Student: The target is asparagine synthetase from Gammaproteobacteria, though the chain shown may be only one domain of it.
Target: MSRVHYFLIPFLIQLAACQTLGEHTRAESLENILRSYEASIRWTSGQQAYNFLPPDHKDKEYKPVSKNIRVTHYEVVQGPTMLGEDKAIQTAVIQYVLQDSQILKEIIDKQEWRYDEEGEVWHLYSPVPTFN
Starting antibody, heavy chain (HC) then light chain (LC): VH: QVQLQQSGADLVRPGASVKLSCTASGFTFDDLLLHWVKQRPEQGLEWIGRIVPDLGITKYAPKFQDKATLTADTSSNTAYLQLSSLTSEDTAVYYCGRLPGDPSWGQGTTLTVSS VL: DIVMTQSQKLMSTSVGDRVSITCKASQIIDDKVAWYQQKPGQSPKPLIYLASYRHTGVPDRFTGSGSGTDFTLTINNVQSDDLADYFCLQWGIPPVTFGAGTKLELK
Every structure and every binding effect we discuss is computed; none has been measured.

Student: Counting straight along each chain, the first mutant has three edits: P to V at position 100 of HC, I to V at position 29 of LC, and K to L at position 32 of LC. In the starting design, HC P100 rests against the target's L104. LC K32 hydrogen-bonds to the backbone of T72 and lies against H73, with the target's like-charged R42 nearby. LC I29 has no lasting contact. Any binding benefit from this trio?

Tutor: None. It's a predicted liability, and a large one. The model can't place the mutant reliably, so there are no new contacts to read and nothing to show which edit does the harm. The starting design remains the working design.

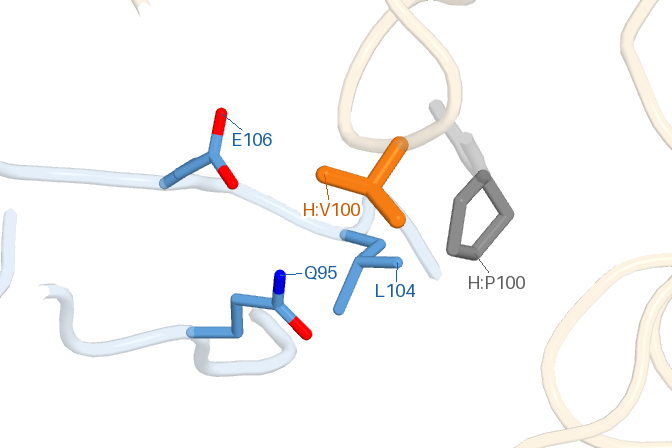
HC P100V beside the target's Q95, L104 and E106, with the old side chain in gray, the new one in orange and the target's residues in blue. In every panel, a dashed line is a polar contact in that particular model; a bond that most other predictions lack is treated as absent in the text.

Student: Next, two edits on HC: D to G at position 31 and L to E at position 32. D31 sits against the target's I107, while L32 only grazes E106 and I108. Could I trouble you to assess whether the pair turns this into a better or a worse binder?

Tutor: A worse binder, by a wide predicted margin. Again the modelled pose is too uncertain to give contacts. One plausible inference is repulsion, since E32 would bring a negative charge close to the target's E106. But D31 changes too, so the blame can't be assigned. The working design is unchanged.

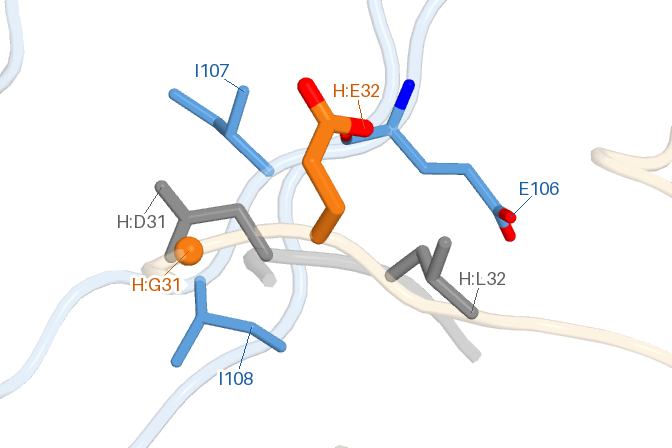
HC D31G and L32E near the target's E106, I107 and I108.

Student: Now L to W at position 32 of HC, with three LC edits: L to W at position 50, R to Q at position 54 and G to I at position 92. LC L50 lies against the target's T72. The others make only glancing contact: HC L32 with E106 and I108, LC R54 with Q102, LC G92 with H73. Does this mutant weaken binding?

Tutor: Yes, it does, and the predicted loss is large. No dependable pose emerges. Tryptophan is much bigger than leucine, so crowding at the two tryptophan sites is a reasonable guess, though nothing here isolates it. We keep the working design as it was.

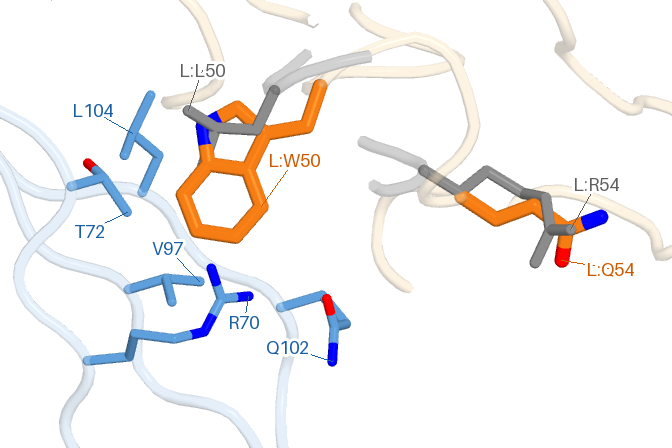
LC L50W and R54Q near the target's R70, T72, V97, Q102 and L104.

Student: Two LC edits: D to E at position 31 and G to K at position 92. D31 just brushes the target's R70, and G92 just brushes H73. Any binding benefit from them?

Tutor: Yes, a predicted benefit. E31 now forms a salt bridge with R70, whereas K92 still only brushes H73. Glutamate is one carbon longer than aspartate, which probably helps it reach the arginine. The contacts favor E31 as the source, but the edits weren't separated. Both are carried into the working design.

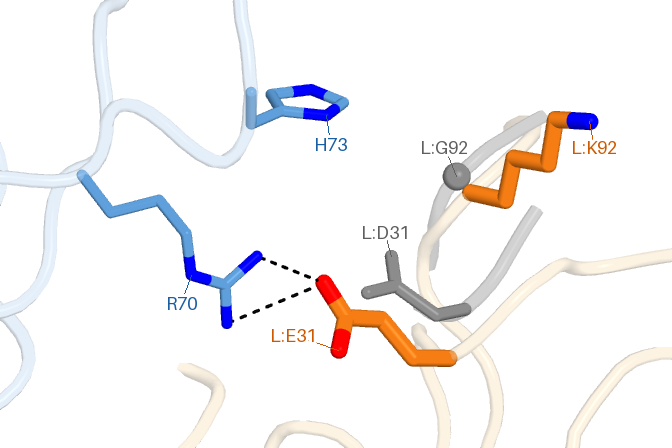
LC D31E and G92K near the target's R70 and H73.

Student: Four HC edits follow: L to I at position 33, R to S at position 50, L to R at position 55 and R to Y at position 98. L33 rests on the target's V93 and E106 and makes a backbone hydrogen bond to E106. R50 has a salt bridge with E75, R98 has one with E106, and L55 lies against K110. Could I trouble you to say whether this makes a better or a worse binder?

Tutor: A much worse one, as predicted. The pose can't be trusted, so the new contacts are unknown. A likely reason is charge: S50 and Y98 can't replace the arginines' salt bridges to two acidic target residues. How much each edit costs stays open. None is kept.

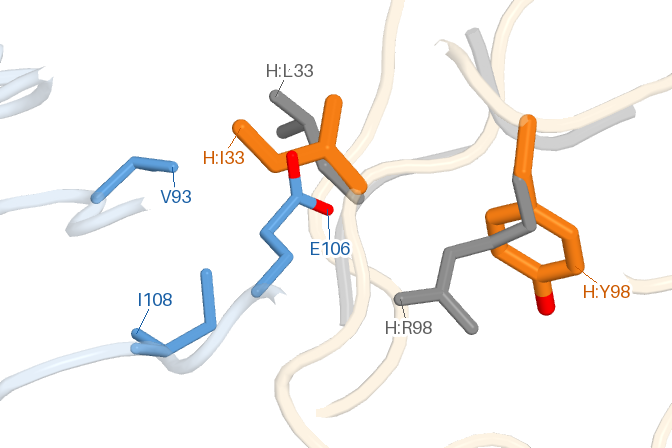
HC L33I and R98Y laid onto the earlier design's pose, near the target's V93, E106 and I108.

Student: Then V to I at position 52 of HC and K to L at position 32 of LC. HC V52 sits against the target's I108. LC K32 hydrogen-bonds to the backbone of T72 and to H73, and also rests on H73. Does this mutant weaken binding?

Tutor: No, predicted binding looks unaffected. I52 keeps the I108 contact. L32 stays against H73 but loses both hydrogen bonds, as leucine's side chain can't form them. Nearby, HC D31 lets go of I107 and of the I108 backbone, while LC P94 settles against E75. Perhaps small gains and losses cancel. Neither edit is carried forward.

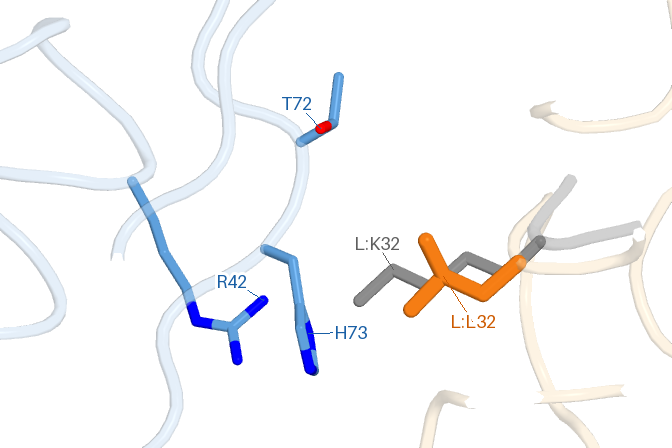
LC K32L near the target's R42, T72 and H73.

Student: Here R to Y at position 98 of HC is paired with K to F at position 32 of LC. The old residues are the arginine bridged to the target's E106 and the lysine bonded to T72 and H73. Any binding benefit from this pair?

Tutor: None. It's a severe predicted liability, with no reliable pose to inspect. Tyrosine has no positive charge to offer E106, which may be part of the cause. This is the second R98Y mutant to fall far behind, but each had other edits alongside. The working design stands.

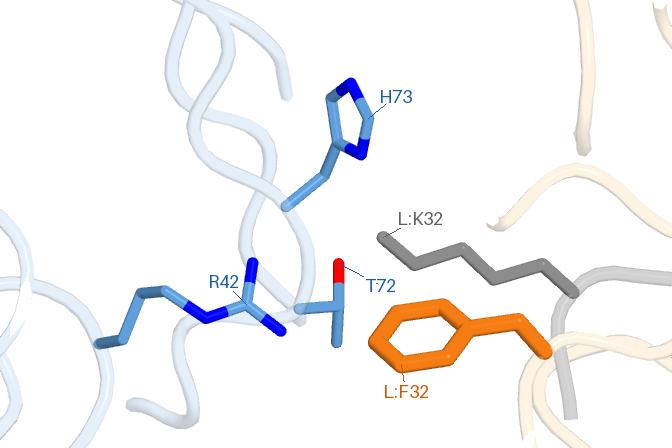
LC K32F near the target's R42, T72 and H73.

Student: Now G to E at position 101 of HC, with K to L at position 32 and Y to T at position 53, both on LC. G101 has no lasting contact, and K32 is as before. Y53 hydrogen-bonds to the target's R70 and covers V97 and Q102. Better or worse binder, if I could trouble you to assess it?

Tutor: A far worse binder, according to the prediction. The model gives no trustworthy placement. Threonine is small and lacks an aromatic ring, so it probably can't cover what Y53 covered. The other two edits could still contribute. All three are dropped.

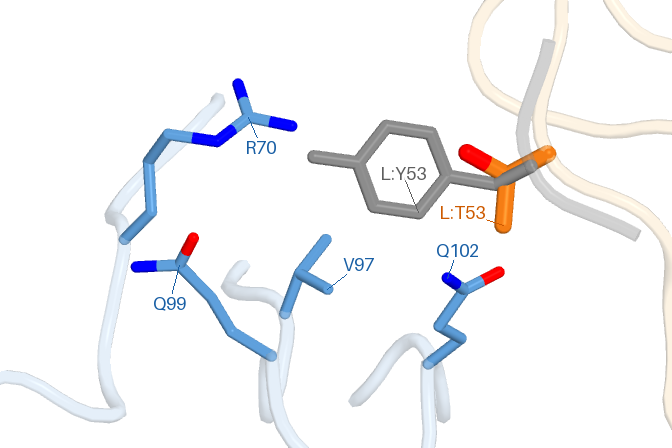
LC Y53T near the target's R70, V97, Q99 and Q102.

Student: Four HC edits: D to N at position 30, V to I at position 52, P to V at position 100 and G to E at position 101. V52 touches the target's I108 and P100 touches L104; D30 and G101 have no lasting contact. Does this mutant weaken binding?

Tutor: No, it strengthens it, by prediction. V100 now rests on Q95, L104 and E106. E101 lies against K105 and hydrogen-bonds to the backbone of E106. I52 holds I108, and N30 touches nothing. HC D31 also swaps its I107 and I108 contacts for a salt bridge with K110. An acid beside K105 is a favorable charge match, which may help, but the four edits share the credit. All join the working design.

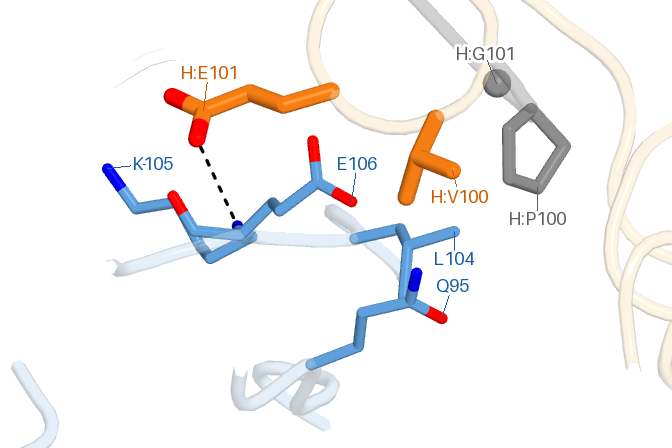
HC P100V and G101E near the target's Q95, L104, K105 and E106.

Student: Next, I to G at position 57 of HC, with Y to V at position 49 and P to G at position 94 on LC. I57 covers the target's V77, Q78 and T91. Y49 hydrogen-bonds to the backbone of Q102 and rests on L104. P94 brushes E75. Any binding benefit?

Tutor: None. It's a large predicted liability. G57 merely brushes Q78, V49 keeps L104 but loses the Q102 bond, and G94 touches nothing. HC R50 also loses its salt bridge with E75, and HC D31 its bridge with K110. Glycine has no side chain to cover the patch under I57, a likely part of the loss. The working design stays put.

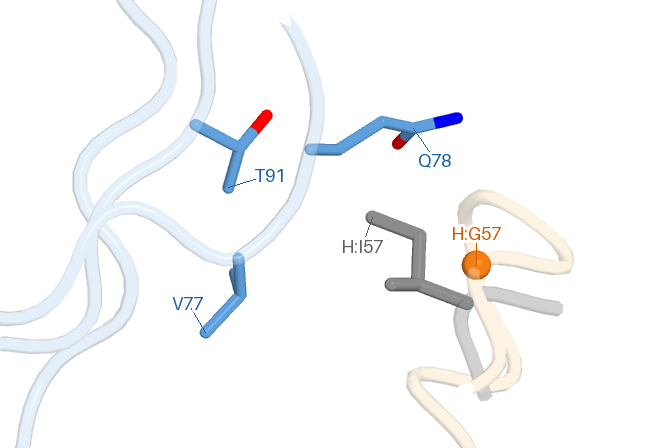
HC I57G near the target's V77, Q78 and T91.

Student: Two LC edits now: K to L at position 32 and Y to T at position 53. K32 still bonds to the target's T72 backbone and to H73, near R42; Y53 still bonds to R70 and covers V97 and Q102. Could I trouble you again: better or worse binder?

Tutor: Much worse, on the prediction. L32 finds no lasting contact and T53 only skims Q102. HC E101 also loses its bond to the E106 backbone. Both new side chains give up polar contacts, which plausibly explains the drop, though their shares are unknown. Neither is adopted.

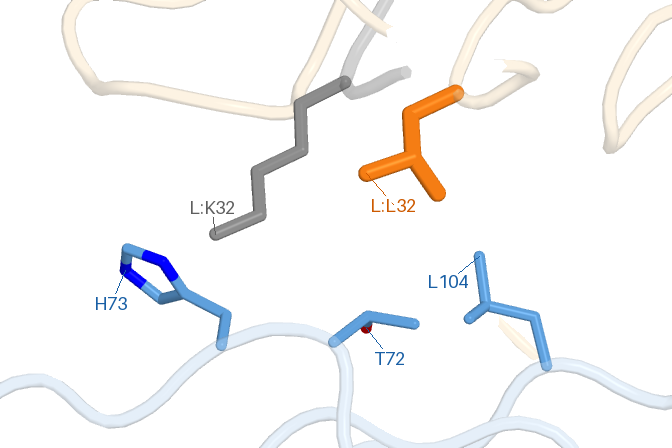
LC K32L near the target's T72, H73 and L104.

Student: This mutant has D to T at position 54 of HC, plus Y to D at position 49 and Y to W at position 53 of LC. D54 grazes the target's K110. Y49 bonds to the Q102 backbone and rests on L104; Y53 bonds to R70 and covers V97 and Q102. Does it weaken binding?

Tutor: Yes, it does, by a plain predicted margin. W53 covers V97, Q99 and Q102 but has lost R70. D49 keeps L104 without the Q102 bond, and T54 touches nothing lasting. The extra surface under tryptophan probably doesn't repay the lost hydrogen bonds. The working design is retained.

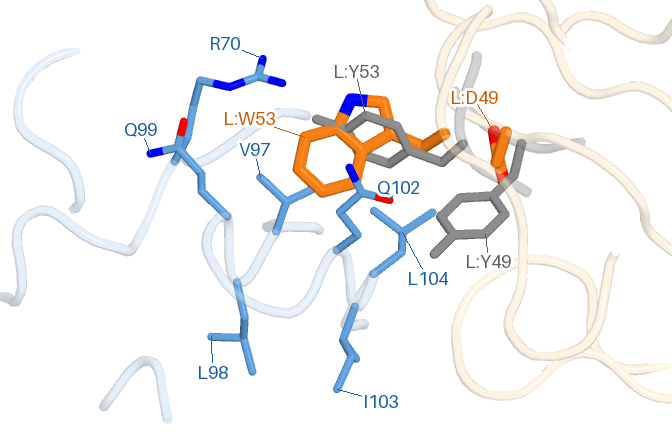
LC Y53W and Y49D near the target's R70, V97, L98, Q99, Q102, I103 and L104.

Student: Now D to R at position 31 and L to N at position 33 on HC, with Y to F at position 53 on LC. D31 has its salt bridge with the target's K110, L33 rests on V93, E106 and I108, and Y53 is as before. Any binding benefit?

Tutor: None; the predicted harm is large. R31 has no lasting contact. N33 hydrogen-bonds to E106 but leaves V93 and I108. F53 still covers V97 and Q102 but can't bond to R70. Placing a positive charge near K110 is probably unfavorable, yet all three edits may matter. None is carried forward.

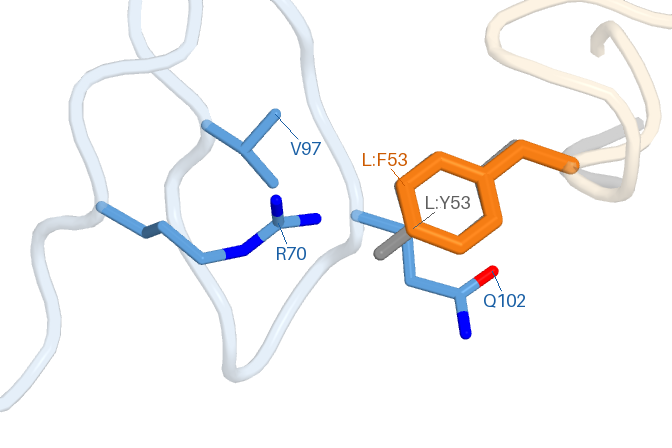
LC Y53F near the target's R70, V97 and Q102.

Student: Three HC edits: F to L at position 29, D to N at position 31 and G to N at position 56. Only D31 has a lasting contact, the salt bridge with the target's K110. Is this a better or a worse binder, if I may trouble you?

Tutor: A better binder, the model predicts. Yet N31 merely grazes I108, L29 and N56 touch nothing lasting, and HC L33 lets go of I108. The contacts don't explain the gain, and no single edit can claim it. All three enter the working design.

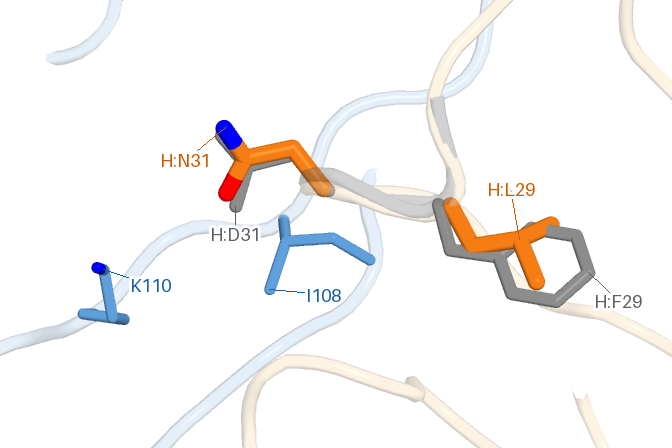
HC D31N and F29L near the target's I108 and K110.

Student: Next, L to V at position 99 of HC and K to L at position 32 of LC. L99 has no lasting contact; K32 has its bonds to the target's T72 backbone and H73. Does this mutant weaken binding?

Tutor: Yes, plainly, by prediction. V99 still touches nothing, and L32 keeps only its contact with H73. LC L50 gains T72, but HC E101 loses its salt bridge with K105. The lysine's lost hydrogen bonds may contribute, though L99V isn't ruled out. The working design doesn't change.

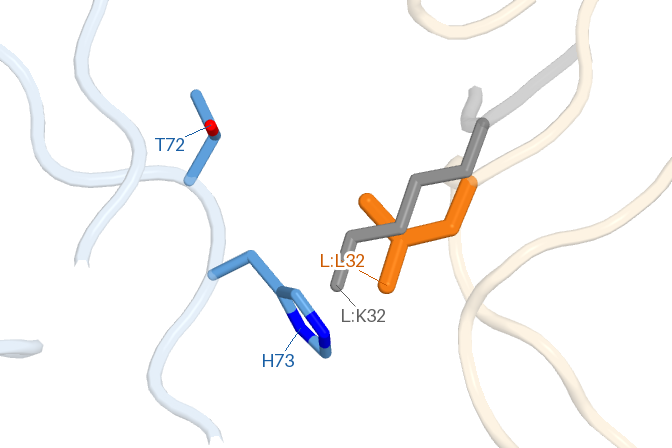
LC K32L near the target's T72 and H73.

Student: So which design finishes on top?

Tutor: The one that gained its last edits with F29L, D31N and G56N. It is predicted to bind far better than the start. On HC it carries F29L, D30N, D31N, V52I, G56N, P100V and G101E; on LC, D31E and G92K.
Final design: VH: QVQLQQSGADLVRPGASVKLSCTASGFTLNNLLLHWVKQRPEQGLEWIGRIIPDLNITKYAPKFQDKATLTADTSSNTAYLQLSSLTSEDTAVYYCGRLVEDPSWGQGTTLTVSS VL: DIVMTQSQKLMSTSVGDRVSITCKASQIIDEKVAWYQQKPGQSPKPLIYLASYRHTGVPDRFTGSGSGTDFTLTINNVQSDDLADYFCLQWKIPPVTFGAGTKLELK

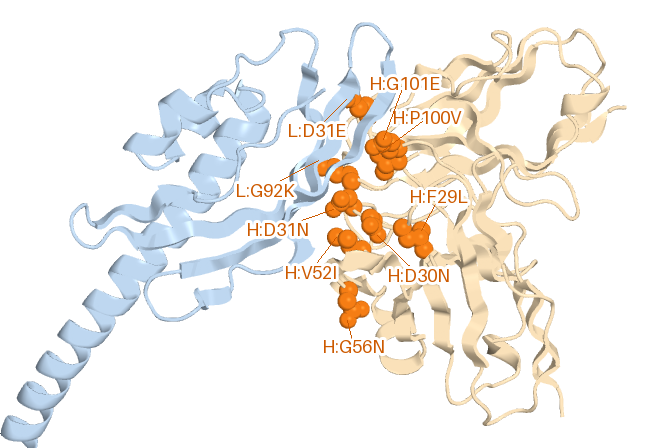
The whole final complex, with the target in pale blue, the binder in pale orange and the side chains that differ from the start as orange spheres.

Student: What does this target want from a binder?

Tutor: The predictions favor matched charges around a greasy core. On HC, keep arginine at 50 for the target's E75 and at 98 for E106. An acid at 101 suits K105, and glutamate at LC 31 suits R70. For the core, keep leucine at HC 33 and isoleucine at HC 57, with isoleucine at 52 and valine at 100 fitting well in the final design.

On LC, position 53 wants tyrosine: threonine, tryptophan and phenylalanine all came with losses, and the mutants with a readable pose lost the R70 bond. Tyrosine at 49 also looks worth keeping, for both L104 and the Q102 backbone. Lysine at 32 is the safer choice, though leucine there ranged from neutral to far worse depending on its partners.

Student: And what should I avoid?

Tutor: Avoid glutamate or tryptophan at HC 32, and arginine at HC 31 or 55, near K110. Asparagine at HC 31 is acceptable in the final design, for reasons the contacts don't show. Be wary of tryptophan at LC 50. Most of these edits were tested in company, so treat them as leanings, not rules.